Interviewer: This site mixes oily side chains with charged ones, so a binder has to cover the first without stranding the second. Our target is a PaaX-like C-terminal domain-containing protein from a Solirubrobacterales bacterium, and we start from a 77-residue helical minibinder.

The target sequence: MRLEDIVGNAWQLEAVGKTYHQFIARFQRLRPKTPESVFQAQTQLVHAWRKFPFLDPDLPETMLPRGWPRSSAHELFEAKHEAWYATARDYLMSLDSGAEPAGTRRLRAA

The starting binder: MKDKEELKEMIEIDKEILNEIKSEEAKETNEEYIEQLELILKALERSKNKKTKKILEKLADELFEYFNEYMEIVKRR

Modelled complex:
């Protein structure tokens, strides 16, 4: 393993960690008050979260810096998703005036 | 104007990327995003209300911006 590889990997890992912290900072304080704003927040949340599998190398815990933020970011994602999902989906369904019955789609396990 | 055709293409591309995702958690997140795109497309195709159509077009524009950001990240991989 070359020194340049070690330094490069550390820099990339630091950038991923910073991105997780930015995710937390953005969504932790977000308090949408209307169905439209809840839908917008939900969409932003899912978009921001869905990119991490392509950014995060998912290294073993022993190779991660102390205080690696993935678990905290994941807990925040799940909490906000749970809080916003139903309202966001109902809003979108209301725009699709009568096209689909209420309650036909929801986030589900694979 | 362009929203329907671009949204269809975006959905097709996202479905192709979905098939390449290994993590089940990541698949679920992307499936939800694709479902949202499909609902917006369906609503755009069916809406007769001018206000609703304008809202949907605005949402689609925002999603196109997100799609471009997502593709920049995916291509790097």
């Amino acid at each position: 393993m070359r020194l340049e590889d070690i330094v490069g990997n550390a820099w990339q890992l630091e950038a991923v960690g910073k991105t997780y912290h930015q995710f937390i900072a953005r969504f932790q304080r977000l308090r949408p008050k209307t169905p439209e704003s809840v839908f917008q927040a939900q969409t932003q949340l899912v978009h921001a979260w869905r990119k991490f599998p392509f950014l995060d190398p998912d290294l073993p815990e022993t190779m991660l810096p102390r205080g690696w933020p993935r678990s905290s970011a994941h807990e925040l994602f799940e909490a906000k998703h749970e809080a916003w999902y139903a309202t966001a989906r109902d809003y979108l369904m209301s725009l699709d005036s009568g096209a689909e019955p209420a309650g036909t789609r929801r986030l589900r396990a694979a | 104007m362009k929203d329907k055709e671009e949204l269809k293409e975006m959905i097709e591309i996202d479905k192709e990327i979905l098939n390449e995702i290994k993590s089940e958690e990541a698949k679920e997140t992307n499936e939800e995003y694709i479902e949202q795109l499909e609902l917006i497309l369906k609503a755009l195709e069916r809406s007769k209300n001018k206000k609703t159509k304008k809202i949907l077009e605005k949402l689609a524009d925002e999603l196109f911006e997100y799609f471009n950001e997502y593709m920049e990240i995916v291509k790097r991989r």

Designer: Every structure and outcome here comes from prediction, with no binding measured. Each variant carries several replacements in the binder and is compared with the reference, the best design so far.

Interviewer: What happens with E24G, L59Y and V74M?

Designer: They are predicted to diminish binding sharply. In helix 3, L59 rests on target F39 and V74 on target F54, while E24 has no steady partner. Larger side chains may crowd those rings, but the variant has no reliable placement to examine.

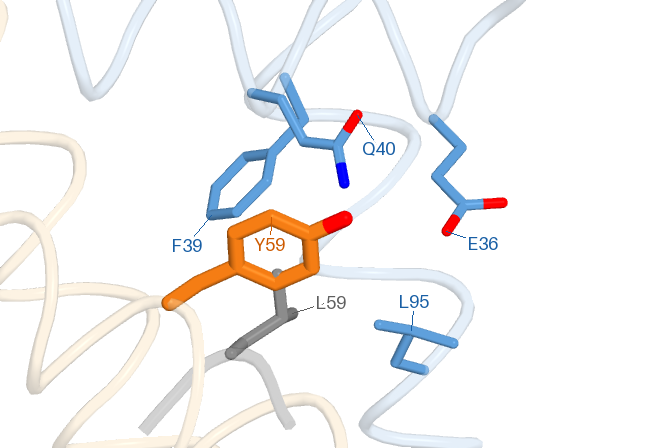
L59Y near target F39 and Q40, overlaid on the earlier pose, with the old side chain gray, the new orange and target residues blue. Here and below, any dashes link polar atoms that lie close in one sampled model; the description keeps to bonds found in a majority of the models.

Interviewer: And Y66V, E69K and Y70F?

Designer: These too are predicted to diminish binding greatly, leaving the pose uncertain. Originally, Y66 hydrogen-bonds to target Q44, Y70 lies against target R50 and F54, and E69 pairs with target K51. Lysine at 69 could turn that attraction into repulsion.

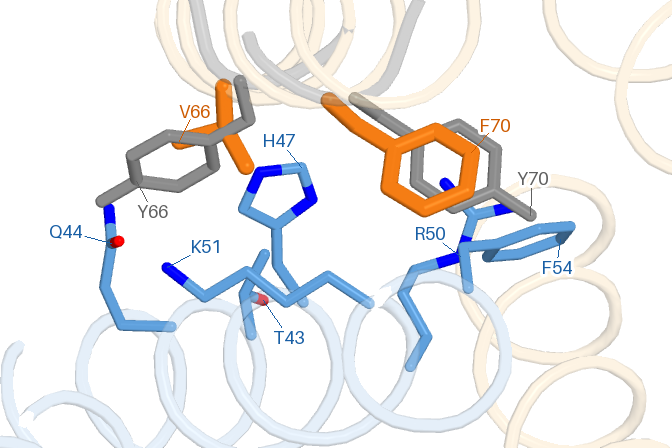
Y70F and Y66V beside target Q44, H47, R50 and F54.

Interviewer: How about I17L, Q36L and E69N?

Designer: The set is predicted to diminish binding severely. I17 and Q36 only graze the target, whereas asparagine at 69 cannot keep the salt bridge to target K51. Without a dependable pose, the cause stays open.

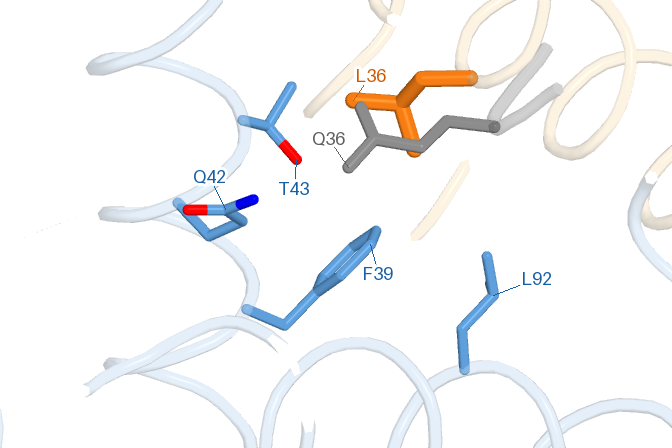
Q36L among target F39, Q42, T43 and L92.

Interviewer: What about I21L, N30Y and V74I?

Designer: Predicted binding is greatly diminished. I21 and V74 touch target F54, and N30 in helix 2 hydrogen-bonds to target R50. Tyrosine may be too bulky there, though no convincing complex emerges to show it.

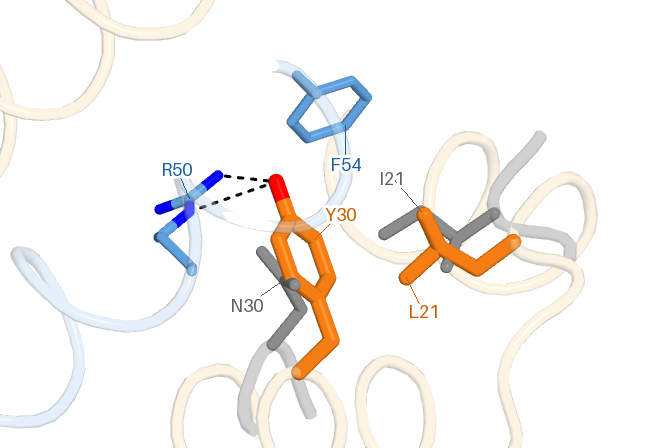
N30Y and I21L near target R50 and F54.

Interviewer: Suppose we take E25Y, N30L and A43S.

Designer: That is predicted to diminish binding markedly, with no settled pose. The new side chains cannot reproduce the salt bridge from E25 to target R70 or the hydrogen bond from N30 to target R50. Serine also adds polarity where A43 meets target D96.

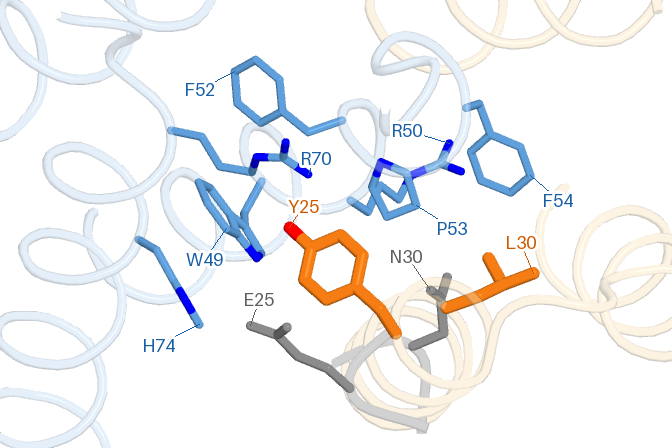
E25Y and N30L around target R50, R70 and H74.

Interviewer: What do D14S, Y33F and I40G do?

Designer: They are predicted to diminish binding steeply, and docking is uncertain. D14 in helix 1 supplies a countercharge for target R50, Y33 covers target V46, H47 and R50, and I40 meets target L92. Losing the charge could matter, as could putting flexible glycine in a helix.

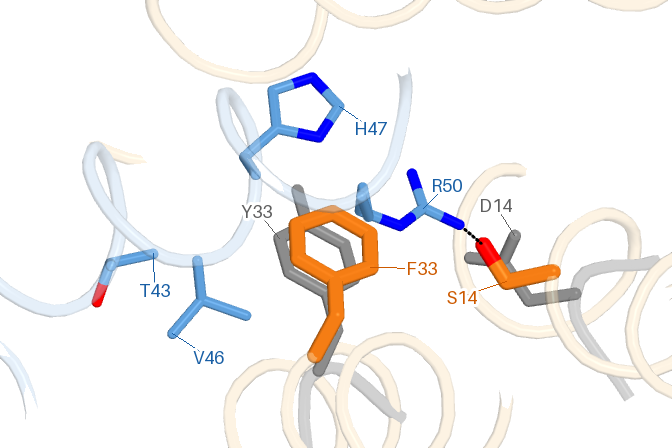
Y33F and D14S beside target V46, H47 and R50.

Interviewer: And I17M, L39V and E62S?

Designer: Together they are predicted to diminish binding heavily, so the starting design remains the reference. L39 leans on target L92, while I17 and E62 make only glancing contact. Valine is shorter and less suited to helices, but no trustworthy pose confirms that explanation.

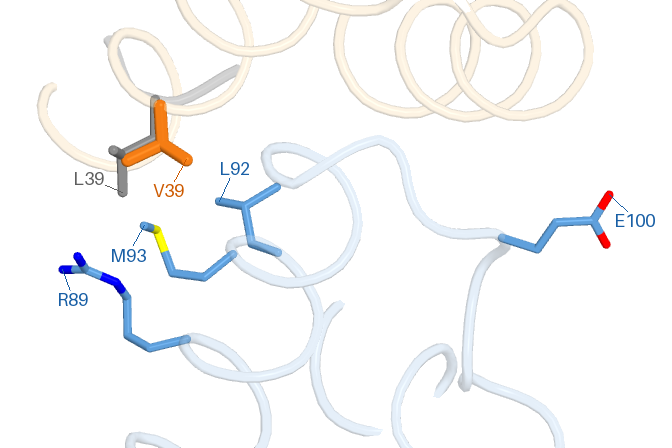
L39V near target R89, L92 and M93.

Interviewer: What comes of L39E, I55F and L59F?

Designer: They are predicted to boost binding greatly, and all three enter the new reference. I55 only brushed target Y91 and L95, but F55 nestles against target E36, F39, Q40 and Y91. F59 keeps leucine's contact with target F39 and adds Q40, T43 and Q44. The broad rings plausibly fill space that the smaller side chains left open. E39 still touches target L92 but sits near the like-charged D96, so it may just be tolerated.

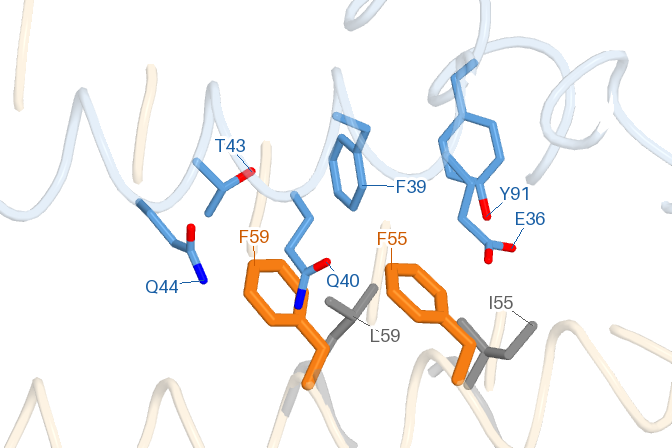
I55F and L59F against target F39, Q40, T43 and Y91, with the old binder overlaid on the new pose.

Interviewer: From there, what about E39F, F55Y and Y70A?

Designer: These are predicted to diminish binding drastically, with no credible pose. Alanine removes the ring lying across target H47, R50, K51 and F54. Position 55 gains a hydroxyl that may not fit, and 39 gains bulk beside target L92. Any could contribute.

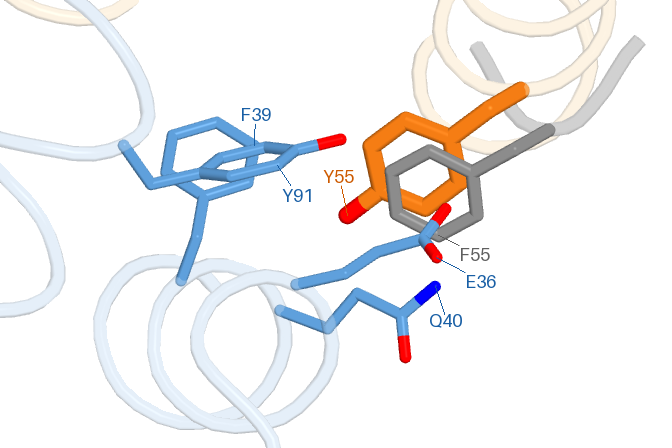
F55Y among target E36, F39, Q40 and Y91.

Interviewer: How do E32A, L63I and R77Y fare?

Designer: They are predicted to diminish binding. A32 touches target L107 but gives up glutamate's hydrogen bonds to target Q42 and H81. I63 loses leucine's contact with target T43. At the binder's tail, Y77 still meets target F54 but lacks arginine's hydrogen bond to its backbone. New polar contacts elsewhere apparently fail to compensate.

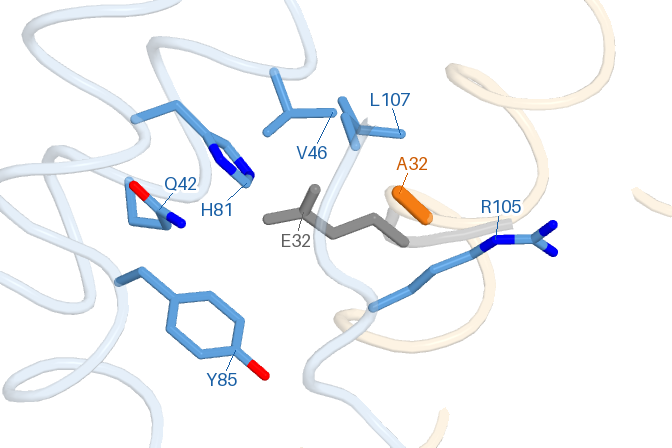
E32A near target Q42, H81 and L107.

Interviewer: And E32K, E39W and R77G?

Designer: The combination is predicted to diminish binding substantially. K32 stays against target H81 without the hydrogen bonds, again suggesting that an acceptor suits this spot. G77 scarcely reaches target F54, and although W39 spreads over target L92 and M93, several binder contacts with target T43 disappear.

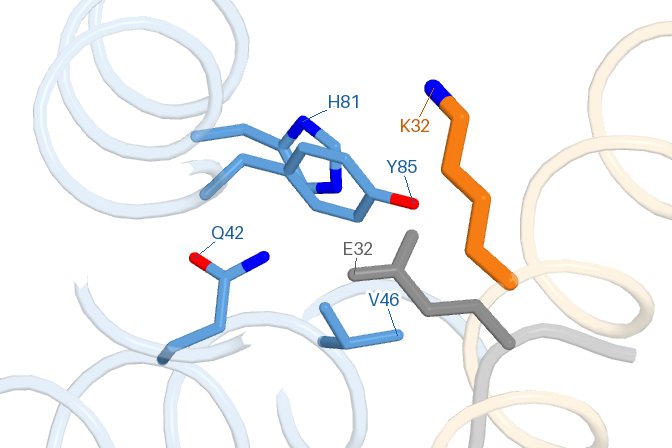
E32K beside target Q42, V46 and H81.

Interviewer: What follows from I40V, R46W and I73F?

Designer: Binding is predicted to diminish sharply. V40 keeps touching target F39, but W46 forfeits arginine's salt bridge with target D96. F73 retains target K51 and L55 while losing F54, so here a larger side chain brings no wider coverage.

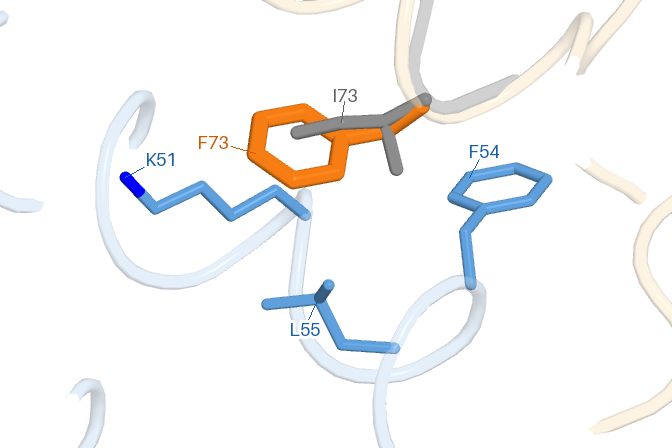
I73F beside target K51, F54 and L55.

Interviewer: What about A43E, F55K and R77M?

Designer: They are predicted to diminish binding by a wide margin. A43 fitted against target L95, whereas E43 brings negative charge near target D96. K55 gives up the ring's packing and merely skims target Y91. M77 touches target F54 without the backbone hydrogen bond. Both added charges look poorly placed.

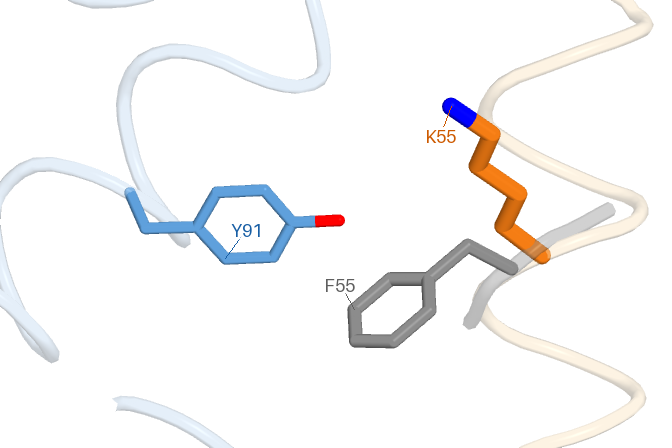
F55K near target Y91, with the old binder overlaid on the new pose.

Interviewer: And E25N, Y33W and R77L?

Designer: This variant is predicted to diminish binding greatly. N25 loses the hydrogen bond to target H74, and L77 leaves target F54. W33 covers the same target residues as tyrosine, T43, V46, H47 and R50, so the contacts don't reveal whether its size hurts.

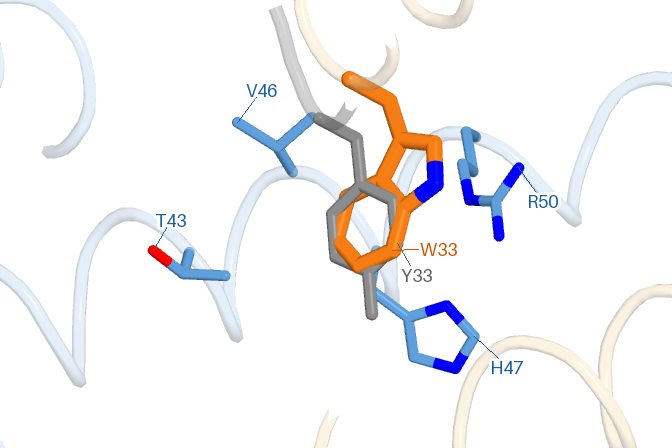
Y33W against target T43, V46, H47 and R50.

Interviewer: What happens with A26F, N30Q and Y70F?

Designer: They are predicted to boost binding, and the reference takes on all three. F26 extends alanine's contact with target P53 to W49, plausibly burying more nonpolar surface. Q30 preserves the hydrogen bond to target R50, and F70 keeps tyrosine's neighbors, suggesting the hydroxyl is dispensable. Y70F also appeared in a variant that fared badly, which shows how little a group's outcome says about one member.

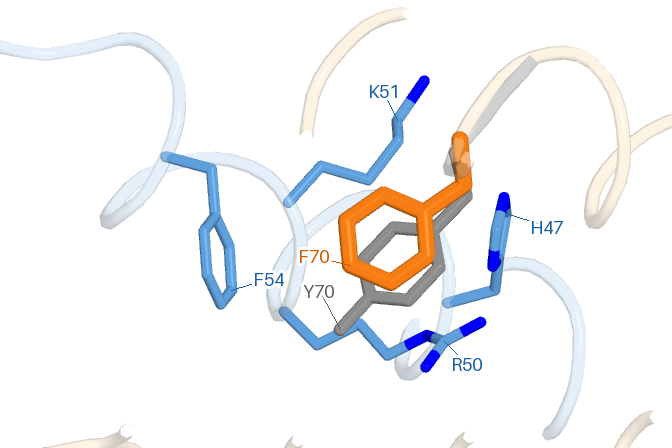
Y70F against target H47, R50, K51 and F54.

Interviewer: How about L56I, E62H and Y66H?

Designer: Those are predicted to diminish binding severely. I56 still meets target L95 and H66 still meets target H47, but H62 loses glutamate's hydrogen bond to target Q44. Binder Y33 and L63 also slip off target T43, hinting at a looser central fit.

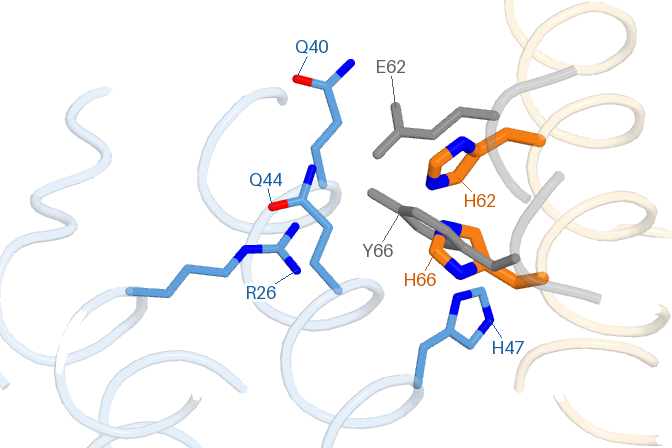
Y66H and E62H near target Q40, Q44 and H47.

Interviewer: And D14S, Y66L and I73V?

Designer: Predicted binding is diminished. S14 abandons the salt bridge to target R50, although binder Y33 picks up a hydrogen bond to it. L66 keeps target H47, and V73 keeps target F54 and L55. The missing countercharge is a plausible cause, alongside thinner packing.

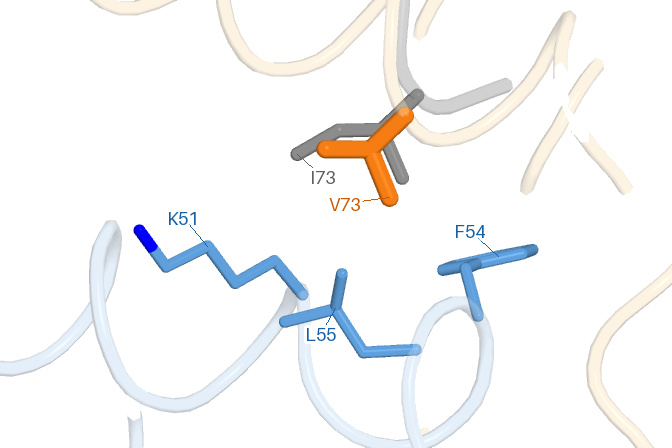
I73V beside target K51, F54 and L55.

Interviewer: What do D14H, F26W and I73M give?

Designer: They are predicted to diminish binding steeply. H14 hydrogen-bonds to target R50 but offers no negative charge, and M73 trades target F54 for K51. W26 additionally reaches target F52, yet that wider contact doesn't rescue the variant.

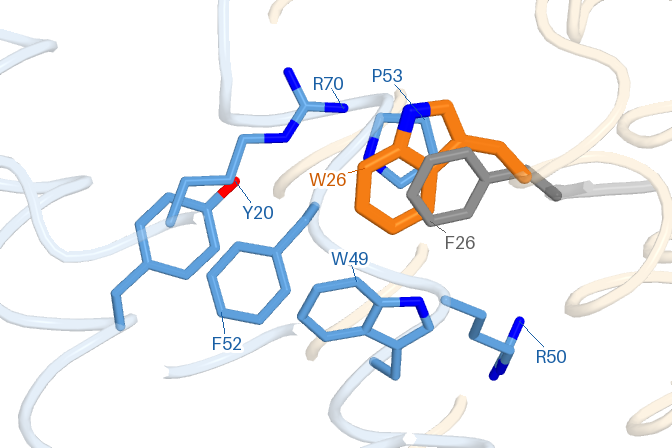
F26W near target W49, F52 and P53.

Interviewer: What about E25I, F26Y and R77L?

Designer: They are predicted to diminish binding. Y26 keeps the ring's packing and adds a hydrogen bond to target R70, and L77 stays on target F54. I25 escapes the like charge of target E78 but loses the bond to H74, which may cost more.

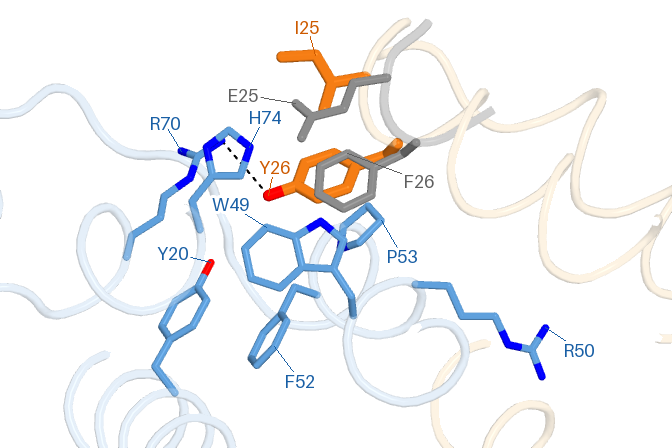
F26Y and E25I around target W49, P53, R70 and H74.

Interviewer: Which design comes out best overall?

Designer: The one carrying A26F, N30Q, L39E, I55F, L59F and Y70F. It has a confidently modelled interface and is predicted to bind far better than the start.

Its sequence: MKDKEELKEMIEIDKEILNEIKSEEFKETQEEYIEQLEEILKALERSKNKKTKKFLEKFADELFEYFNEFMEIVKRR

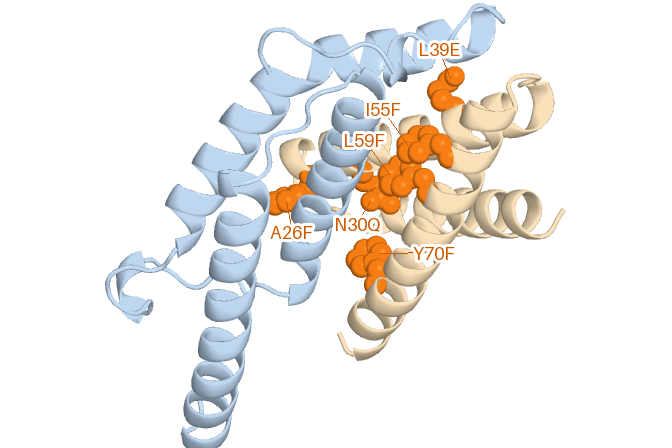
The final complex, with the target pale blue, the binder pale orange and side chains that differ from the start as orange spheres.

Interviewer: So what does this target want from a binder?

Designer: The predictions favor aromatic packing supported by well-placed polar groups. Phenylalanines at binder 55 and 59 cover the patch around target F39 and Q40, and another at 26 meets target W49 and P53. Rings at 33 and 70 lie along target H47 and R50, with isoleucine at 73 against target F54.

Among polar groups, they favor binder D14 and Q30 for target R50, E32 for target Q42 and H81, E25 for target H74, E62 for target Q44, and R46 for target D96. They argue against removing those partners, putting charge at binder 43 or 55, or stripping the ring from 70, and extra bulk is no sure gain. Since the replacements always come in groups, each single-position preference remains an inference.